The surface this nanobody covered was a stretch of helix, with nearby loop, on a GGDEF domain-containing protein from Klebsiella pneumoniae. GGDEF domains are best known for making the bacterial signal cyclic di-GMP. Everything below is a computer prediction: the structures were modelled, and each outcome came from a model's own judgement of the interface, not from a measurement. Residues are numbered sequentially along each chain, not by an antibody scheme.

Target sequence: LMTDESLRKAKKKKNTFCVLIIDLDNFKPINDNFGHSEGNEVLCNFADMLEDLSSSKSVVARLGGDEFGVLLPESTYKEAEEFLHKLRAGITSYNLNSQKKYNIDFSAGIIEYDEKIHTECSAIMQDADERMYEIKKGKR

Starting binder, the first parent sequence: EVQLVESGGGLVQAGGSLRLFCAASGFTFSDYLMAWLRQAPGKRREWVALIMDDGYTFYADSVKDRFTISRDNAKNTVSLQMNSLKPEDTAIYFCARQDGFVSNLWGQGTQVTVSS

Structure prediction before any mutation:
Amino acid sequence: LMTDESLRKAKKKKNTFCVLIIDLDNFKPINDNFGHSEGNEVLCNFADMLEDLSSSKSVVARLGGDEFGVLLPESTYKEAEEFLHKLRAGITSYNLNSQKKYNIDFSAGIIEYDEKIHTECSAIMQDADERMYEIKKGKR
Amino acid sequence: EVQLVESGGGLVQAGGSLRLFCAASGFTFSDYLMAWLRQAPGKRREWVALIMDDGYTFYADSVKDRFTISRDNAKNTVSLQMNSLKPEDTAIYFCARQDGFVSNLWGQGTQVTVSS
């Protein structure tokens, strides 16, 4: 879980960092068509992928049902994009090797810390949520 | 309509090289991540290489440093250069694209046979 303490530690002057807000696409249809046990397996597998990609300094948190947050300390926007590239590759290889009748996919928002805009931890999370909403809306 | 067609397979001696091609049609090729997978007789299909729409590449450990995936968006092709081939690389090779929530798009496959 991302906490105020984790975000405060990442806000050190002269350090940039990124927050990722990640949401599983079509999670409700997985539950509805294949059951909640299958949906829980998807959540666990996705969390494992996020943790496998993360360093010991990163924070991975489940924010709710099918939403995840990743704090990437000391990172630029470009490095956050590289994280998402690796996540995309991992999910695609899983889907193409899978015996499942569905593909897993995700939507993500990236917020690079900007001292002038993100004066409070809540502003960072709100910005990330707004970015996520726009990305998910464009996919639907 | 929407198709993936593989070519370039064949019989090759161990240590040799082959280049596979996949021709894509019927969709906006440049928007998609493309993949090569393979399936040996009696074994599960396994991924080999992926190339993102922006050119980033990823490889399975078993082929890293020997195989190179590339794409030509002007010609709607993805290719797989396979060097230092081993008998263990013998398989049917498939070009693939993820096609949405419930399906994936596959080619017919091309046979690669590596003799010792």

In the starting model, binder residues L33 and L50 lay against target T92, while L37 and W106 covered target L96. M52, D54, Y56 and F58 gathered around target H85. From the third loop, Q98 reached target N95, and F101 sat among target N26, P29, I30 and Y102.

## Step 1: F58R and F101R

Probably, F58R with F101R left the binder binding the target less tightly, so the parent sequence stayed. F58, in the second loop, had packed against target H85, K86 and A89. F101, in the third, had filled the patch formed by N26, P29, I30 and Y102. No dependable placement emerged for either arginine. One likely reason is that charged side chains replaced two aromatic ones, though the pair cannot be separated here.

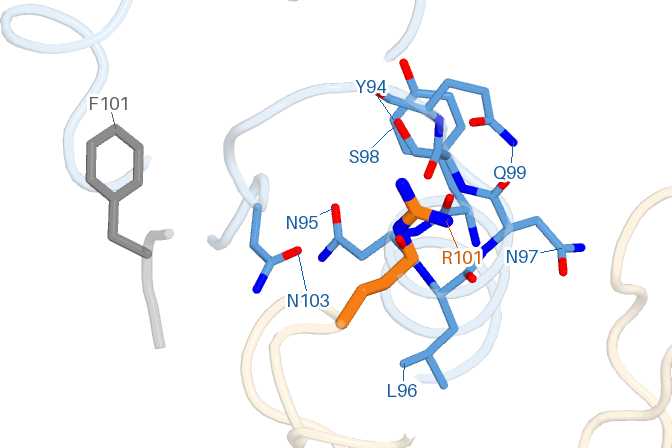
F101R in close-up, with the old side chain in gray, the new one in orange and target residues Y94 to Q99 and N103 in blue, the variant laid onto the earlier pose. Here and below, any dashes link polar atoms that lie close in one sampled model; the text follows the consensus of the predictions, so the two can differ.

## Step 2: F101R

The F101R variant was predicted to engage the target less strongly than the parent sequence did, and it was set aside. This was the third-loop mutation alone, with F58 intact. F101 had touched N26, P29, I30 and Y102 and had shared backbone hydrogen bonds with target N103. The model gave arginine no reliable position. In that pose, a charged chain was probably a poor substitute for an aromatic ring beside P29 and I30.

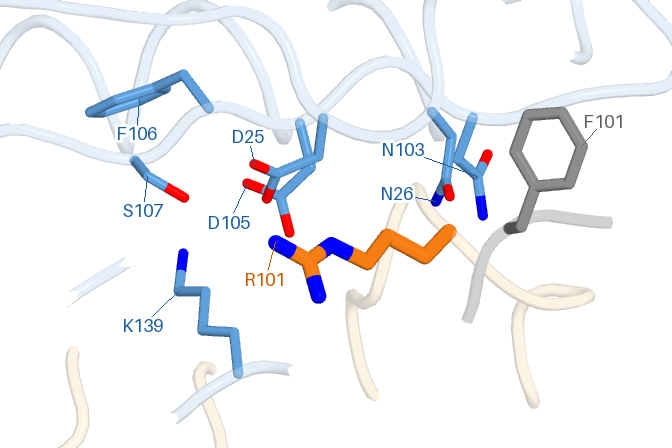
F101R in close-up, laid onto the earlier pose, with target residues including N26, N103 and D105.

## Step 3: Q98N

Under Q98N, binding to the target was predicted to be worse, and the parent sequence was kept. Q98, in the third loop, had made a hydrogen bond to target N95 and packed against N95 and N103. Asparagine carries the same amide on a shorter side chain, and its placement was uncertain. The lost reach may explain the result.

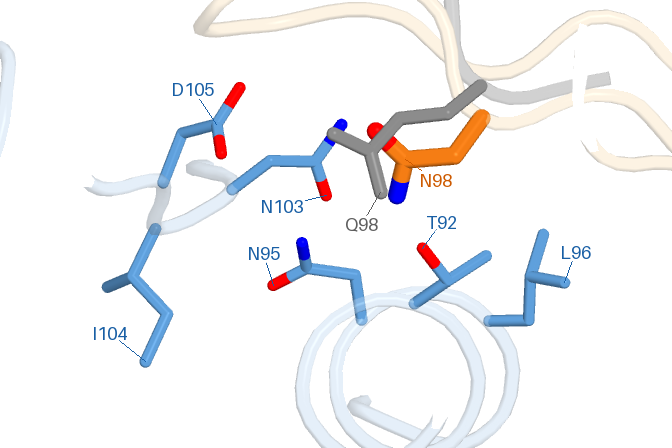
Q98N in close-up, with target residues including T92, N95 and N103.

## Step 4: Q98G

Once Q98G was made, the binder was expected to grip the target far more loosely than the parent sequence did, so Q98 remained. The same contacts with target N95 and N103 were at stake. Glycine has no side chain with which to make them, which probably accounts for much of the loss, although the variant's own pose was not dependable.

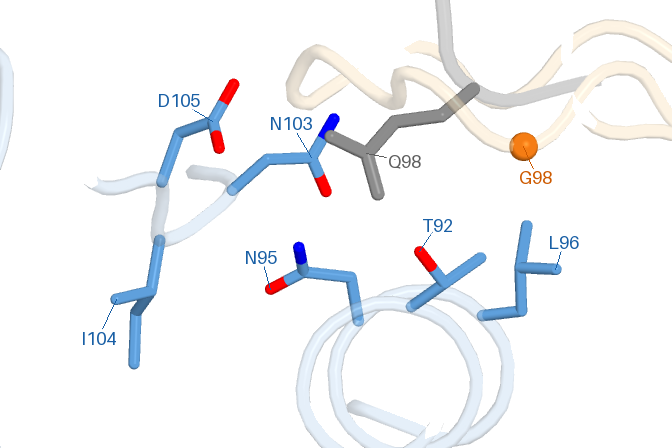
Q98G in close-up, laid onto the earlier pose, with target residues including T92, N95 and N103.

## Step 5: F58R, Q98N and F101R

Probably, F58R, Q98N and F101R together left the binder binding the target more tightly, and the triple mutant became the new parent sequence. The whole pose shifted. R58 now packed on target A89 and G90 and hydrogen-bonded to S93; N98 lay against T92; R101 kept only a backbone hydrogen bond to N103. Framework R44 gained contacts with N97 and Q99, while M52 and Y56 lost theirs with H85. The shift may have given these polar side chains surroundings that suited them better, but the gain belongs to the set, not to any one mutation.

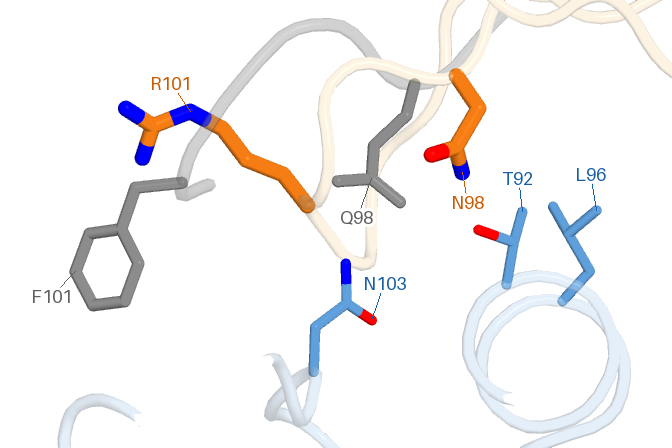
F101R and Q98N in close-up, the old binder laid onto the new pose, with target residues T92, L96 and N103.

## Step 6: R101T

The R101T variant was predicted to engage the target more strongly than the parent sequence did, and T101 was carried forward. The backbone hydrogen bond from position 101 to target N103 survived the change. Elsewhere, M52, D54 and Y56 all came to pack on target H85. Since R101's side chain had made no recorded contact, a smaller, uncharged residue probably cost little there; how it helped the second loop is not clear from the contacts.

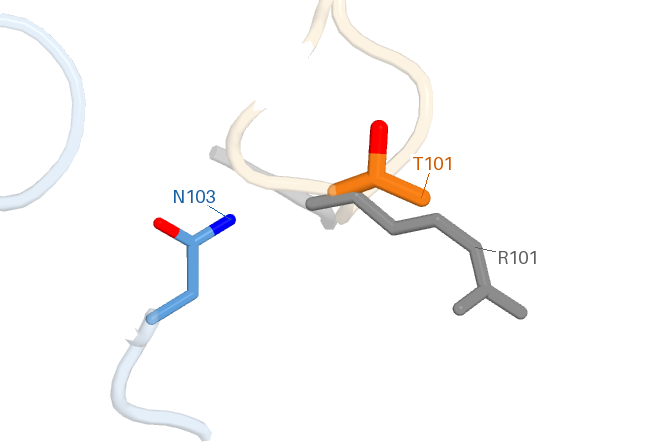
R101T in close-up, with target residue N103.

## Step 7: L50F, R58S and N104S

Under L50F, R58S and N104S, binding to the target was predicted to be much worse, and the parent sequence stood. L50, in the second loop, had packed on target T92 and S93. R58 had held A89, G90 and S93, while N104 had made only slight contact with L96. None of the replacements was placed with confidence. Serine is probably too short to replace arginine's contacts, but the three changes cannot be told apart.

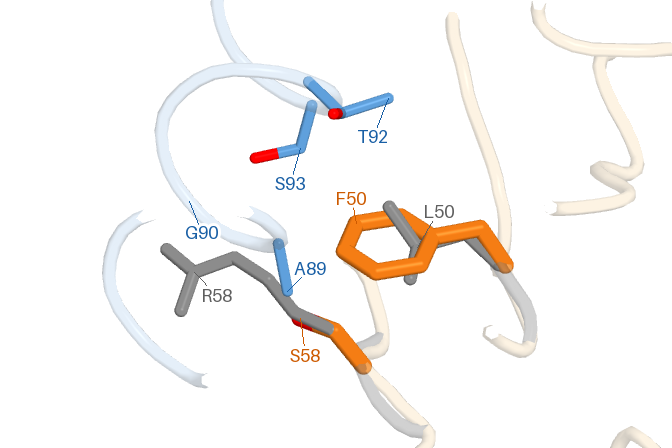
L50F and R58S in close-up, laid onto the earlier pose, with target residues A89, G90, T92 and S93.

## Step 8: L50S

Once L50S was made, the binder was expected to grip the target far more loosely than the parent sequence did, and L50 was retained. Serine formed a hydrogen bond to target S93 but gave up leucine's packing on T92 and S93. M52 also lost R88, Y56 lost H85, and R58 lost its hydrogen bond to S93. The small polar side chain probably could not replace leucine's nonpolar bulk.

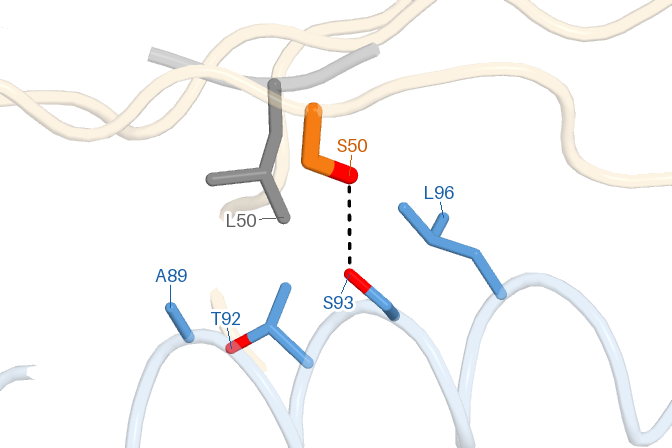
L50S in close-up, with target residues A89, T92, S93 and L96.

## Step 9: N98S and T101N

Probably, N98S with T101N left the binder binding the target less tightly, so neither was kept. N98 had packed on target T92, where serine made only marginal contact. T101 had made a backbone hydrogen bond to N103, and N101 retained little more than a touch. Serine's smaller size may explain the weaker contact with T92, but the two mutations were not tested apart.

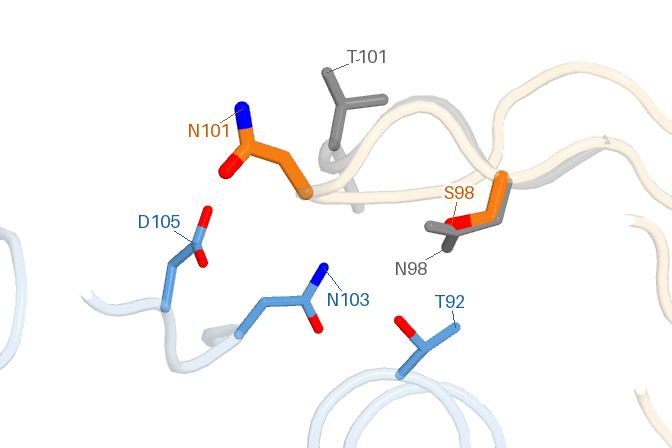
T101N and N98S in close-up, the old binder laid onto the new pose, with target residues T92, N103 and D105.

## Step 10: L33I and S103V

The variant with L33I and S103V was predicted to engage the target more strongly than the parent sequence did, and both mutations were carried forward. I33, in the first loop, packed on target T92 as L33 had. S103 had made no steady contact, and V103 met L96 only lightly. Meanwhile L37 gained packing on L96, and G100 exchanged its backbone hydrogen bond to N103 for ones to R88 and T92. Those rearrangements may matter more than the new side chains, but the contacts do not settle it.

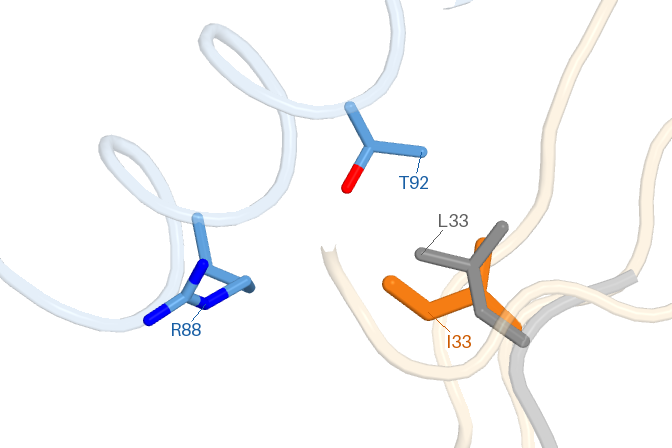
L33I in close-up, with target residues R88 and T92.

## Step 11: L50T and Y56Q

Under L50T and Y56Q, binding to the target was predicted to be much worse, and the parent sequence was unchanged. L50 had packed on target T92 and S93, and Y56 on K86 and A89. Neither new side chain had a trustworthy position. Both changes swapped a larger nonpolar or aromatic group for a more polar one, a likely reason for the loss, with the shares unknown.

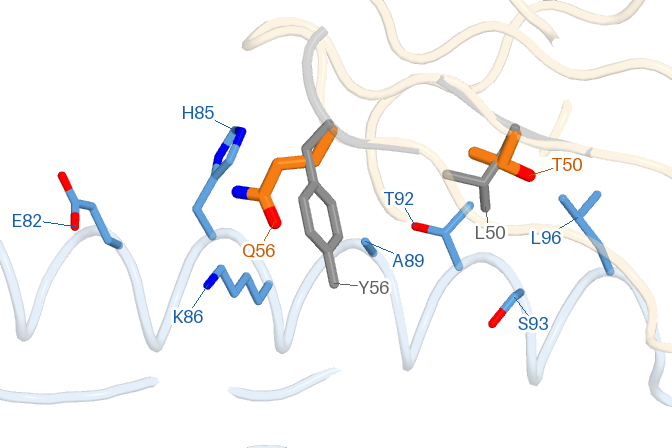
L50T and Y56Q in close-up, laid onto the earlier pose, with target residues including K86, A89, T92 and S93.

## Step 12: Y56W and T101Y

Once Y56W and T101Y were made, the binder was expected to grip the target more loosely than the parent sequence did, and both were dropped. W56 still packed on target K86 and A89. T101 had hydrogen-bonded to D105 and packed on it; Y101 touched N103, I104 and D105 and made a backbone hydrogen bond to N103, but lost the bond to D105. G100 also lost its backbone bond to T92. Tyrosine's larger size may have disturbed the loop, though the contacts explain this only in part.

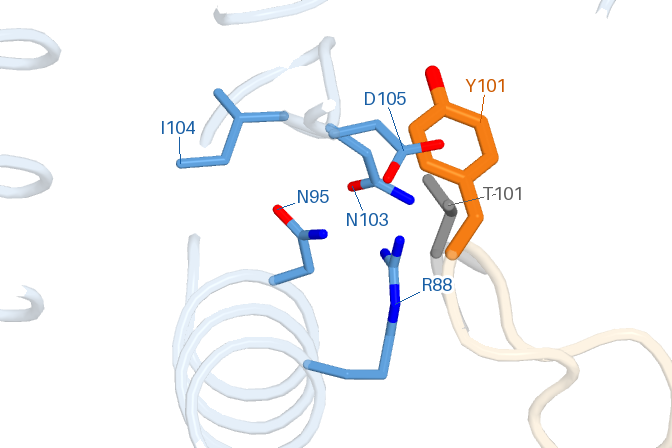
T101Y in close-up, with target residues including N103, I104 and D105.

## Step 13: M52E and G100N

Probably, M52E with G100N left the binder binding the target much less tightly, and the parent sequence remained. M52 had packed on target H85, R88 and A89, while G100 had made backbone hydrogen bonds to R88 and T92. Neither replacement was placed dependably. Glutamate's charge might seem suited to R88, so the loss of methionine's nonpolar packing is one possible reason; the change at G100 could equally be responsible.

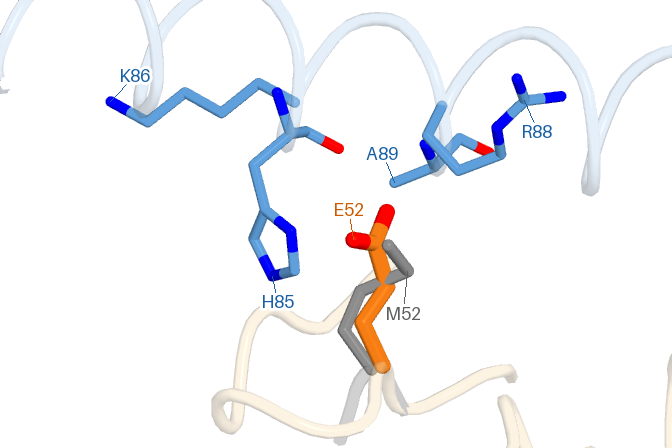
M52E in close-up, laid onto the earlier pose, with target residues H85, K86, R88 and A89.

## Step 14: I33Y, Y56D and N98V

The variant with I33Y, Y56D and N98V was predicted to engage the target far less strongly than the parent sequence did, and it was not kept. Y33 packed on target R88 instead of T92, D56 had no lasting contact in place of Y56's packing on K86 and A89, and V98 still lay against T92. T101 gained contacts with I91, N95 and I104, but L50, M52 and R58 each lost one. Aspartate, lacking tyrosine's ring, probably could not cover the same surface; the other two changes may also have contributed.

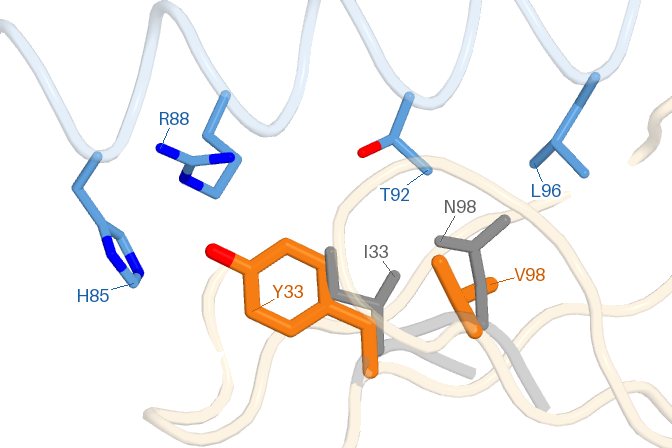
I33Y and N98V in close-up, with target residues H85, R88, T92 and L96.

## Step 15: N98H and G100Q

Under N98H and G100Q, binding to the target was predicted to be much worse, and the parent sequence was retained. H98 did more than N98 had, packing on target T92 and L96 and hydrogen-bonding to N95. Q100, however, packed on D105 while the backbone bonds to R88 and T92 disappeared. Contacts from R44 to Q99 and from M52 and D54 to H85 went too. Adding a side chain at glycine probably disturbed the loop, though N98H was not tested alone.

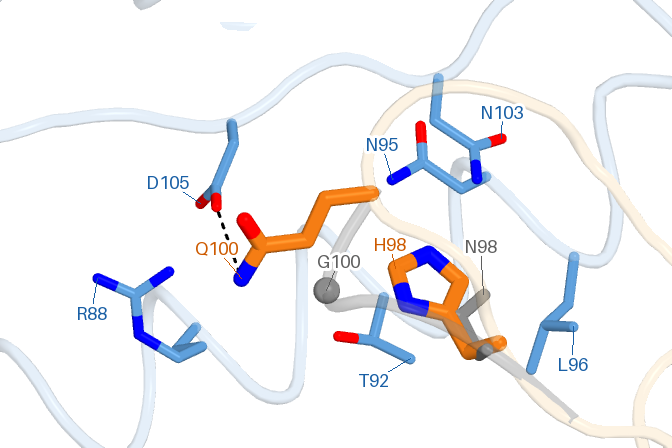
G100Q and N98H in close-up, the old binder laid onto the new pose, with target residues including R88, T92, N95 and D105.

## The final sequence and what the target wants

The best design overall was the parent sequence left from step 10, which carried L33I, F58R, Q98N, F101T and S103V relative to the start. It was predicted to bind far more strongly than the starting binder, with moderate confidence in its interface.

Final binder: EVQLVESGGGLVQAGGSLRLFCAASGFTFSDYIMAWLRQAPGKRREWVALIMDDGYTRYADSVKDRFTISRDNAKNTVSLQMNSLKPEDTAIYFCARNDGTVVNLWGQGTQVTVSS

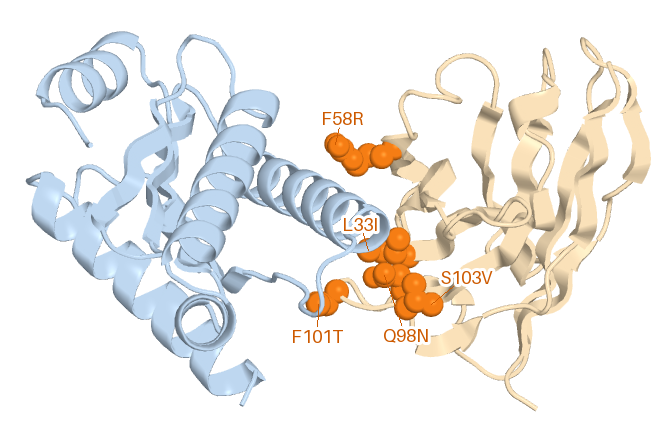
The whole final complex, with the target in pale blue, the binder in pale orange and the side chains that differ from the start as orange spheres.

The predictions favor a nonpolar core facing the helix. Leucine at 50, against target T92 and S93, has the clearest support: serine alone was far worse there, and phenylalanine and threonine also failed in combinations. Isoleucine at 33 and methionine at 52 fit the same pattern, but their replacements were always tested with other changes. At 56, a large aromatic side chain over K86 and A89 looks preferable to a small or polar one, again with that doubt.

Around this core, the predictions favor arginine at 58, reaching A89, G90 and S93, although its effect was never isolated. Asparagine at 98 suited the shifted pose but not the original one, so its value depends on context. At 101, threonine was favored over arginine in a direct comparison, and its later contact with D105 suits a small polar residue. Glycine at 100 is best left alone, since both variants that replaced it were far worse, if never by that change alone. Above all, the predictions advise against trading nonpolar packing on the helix for small polar side chains, and against judging a mutation apart from the pose around it.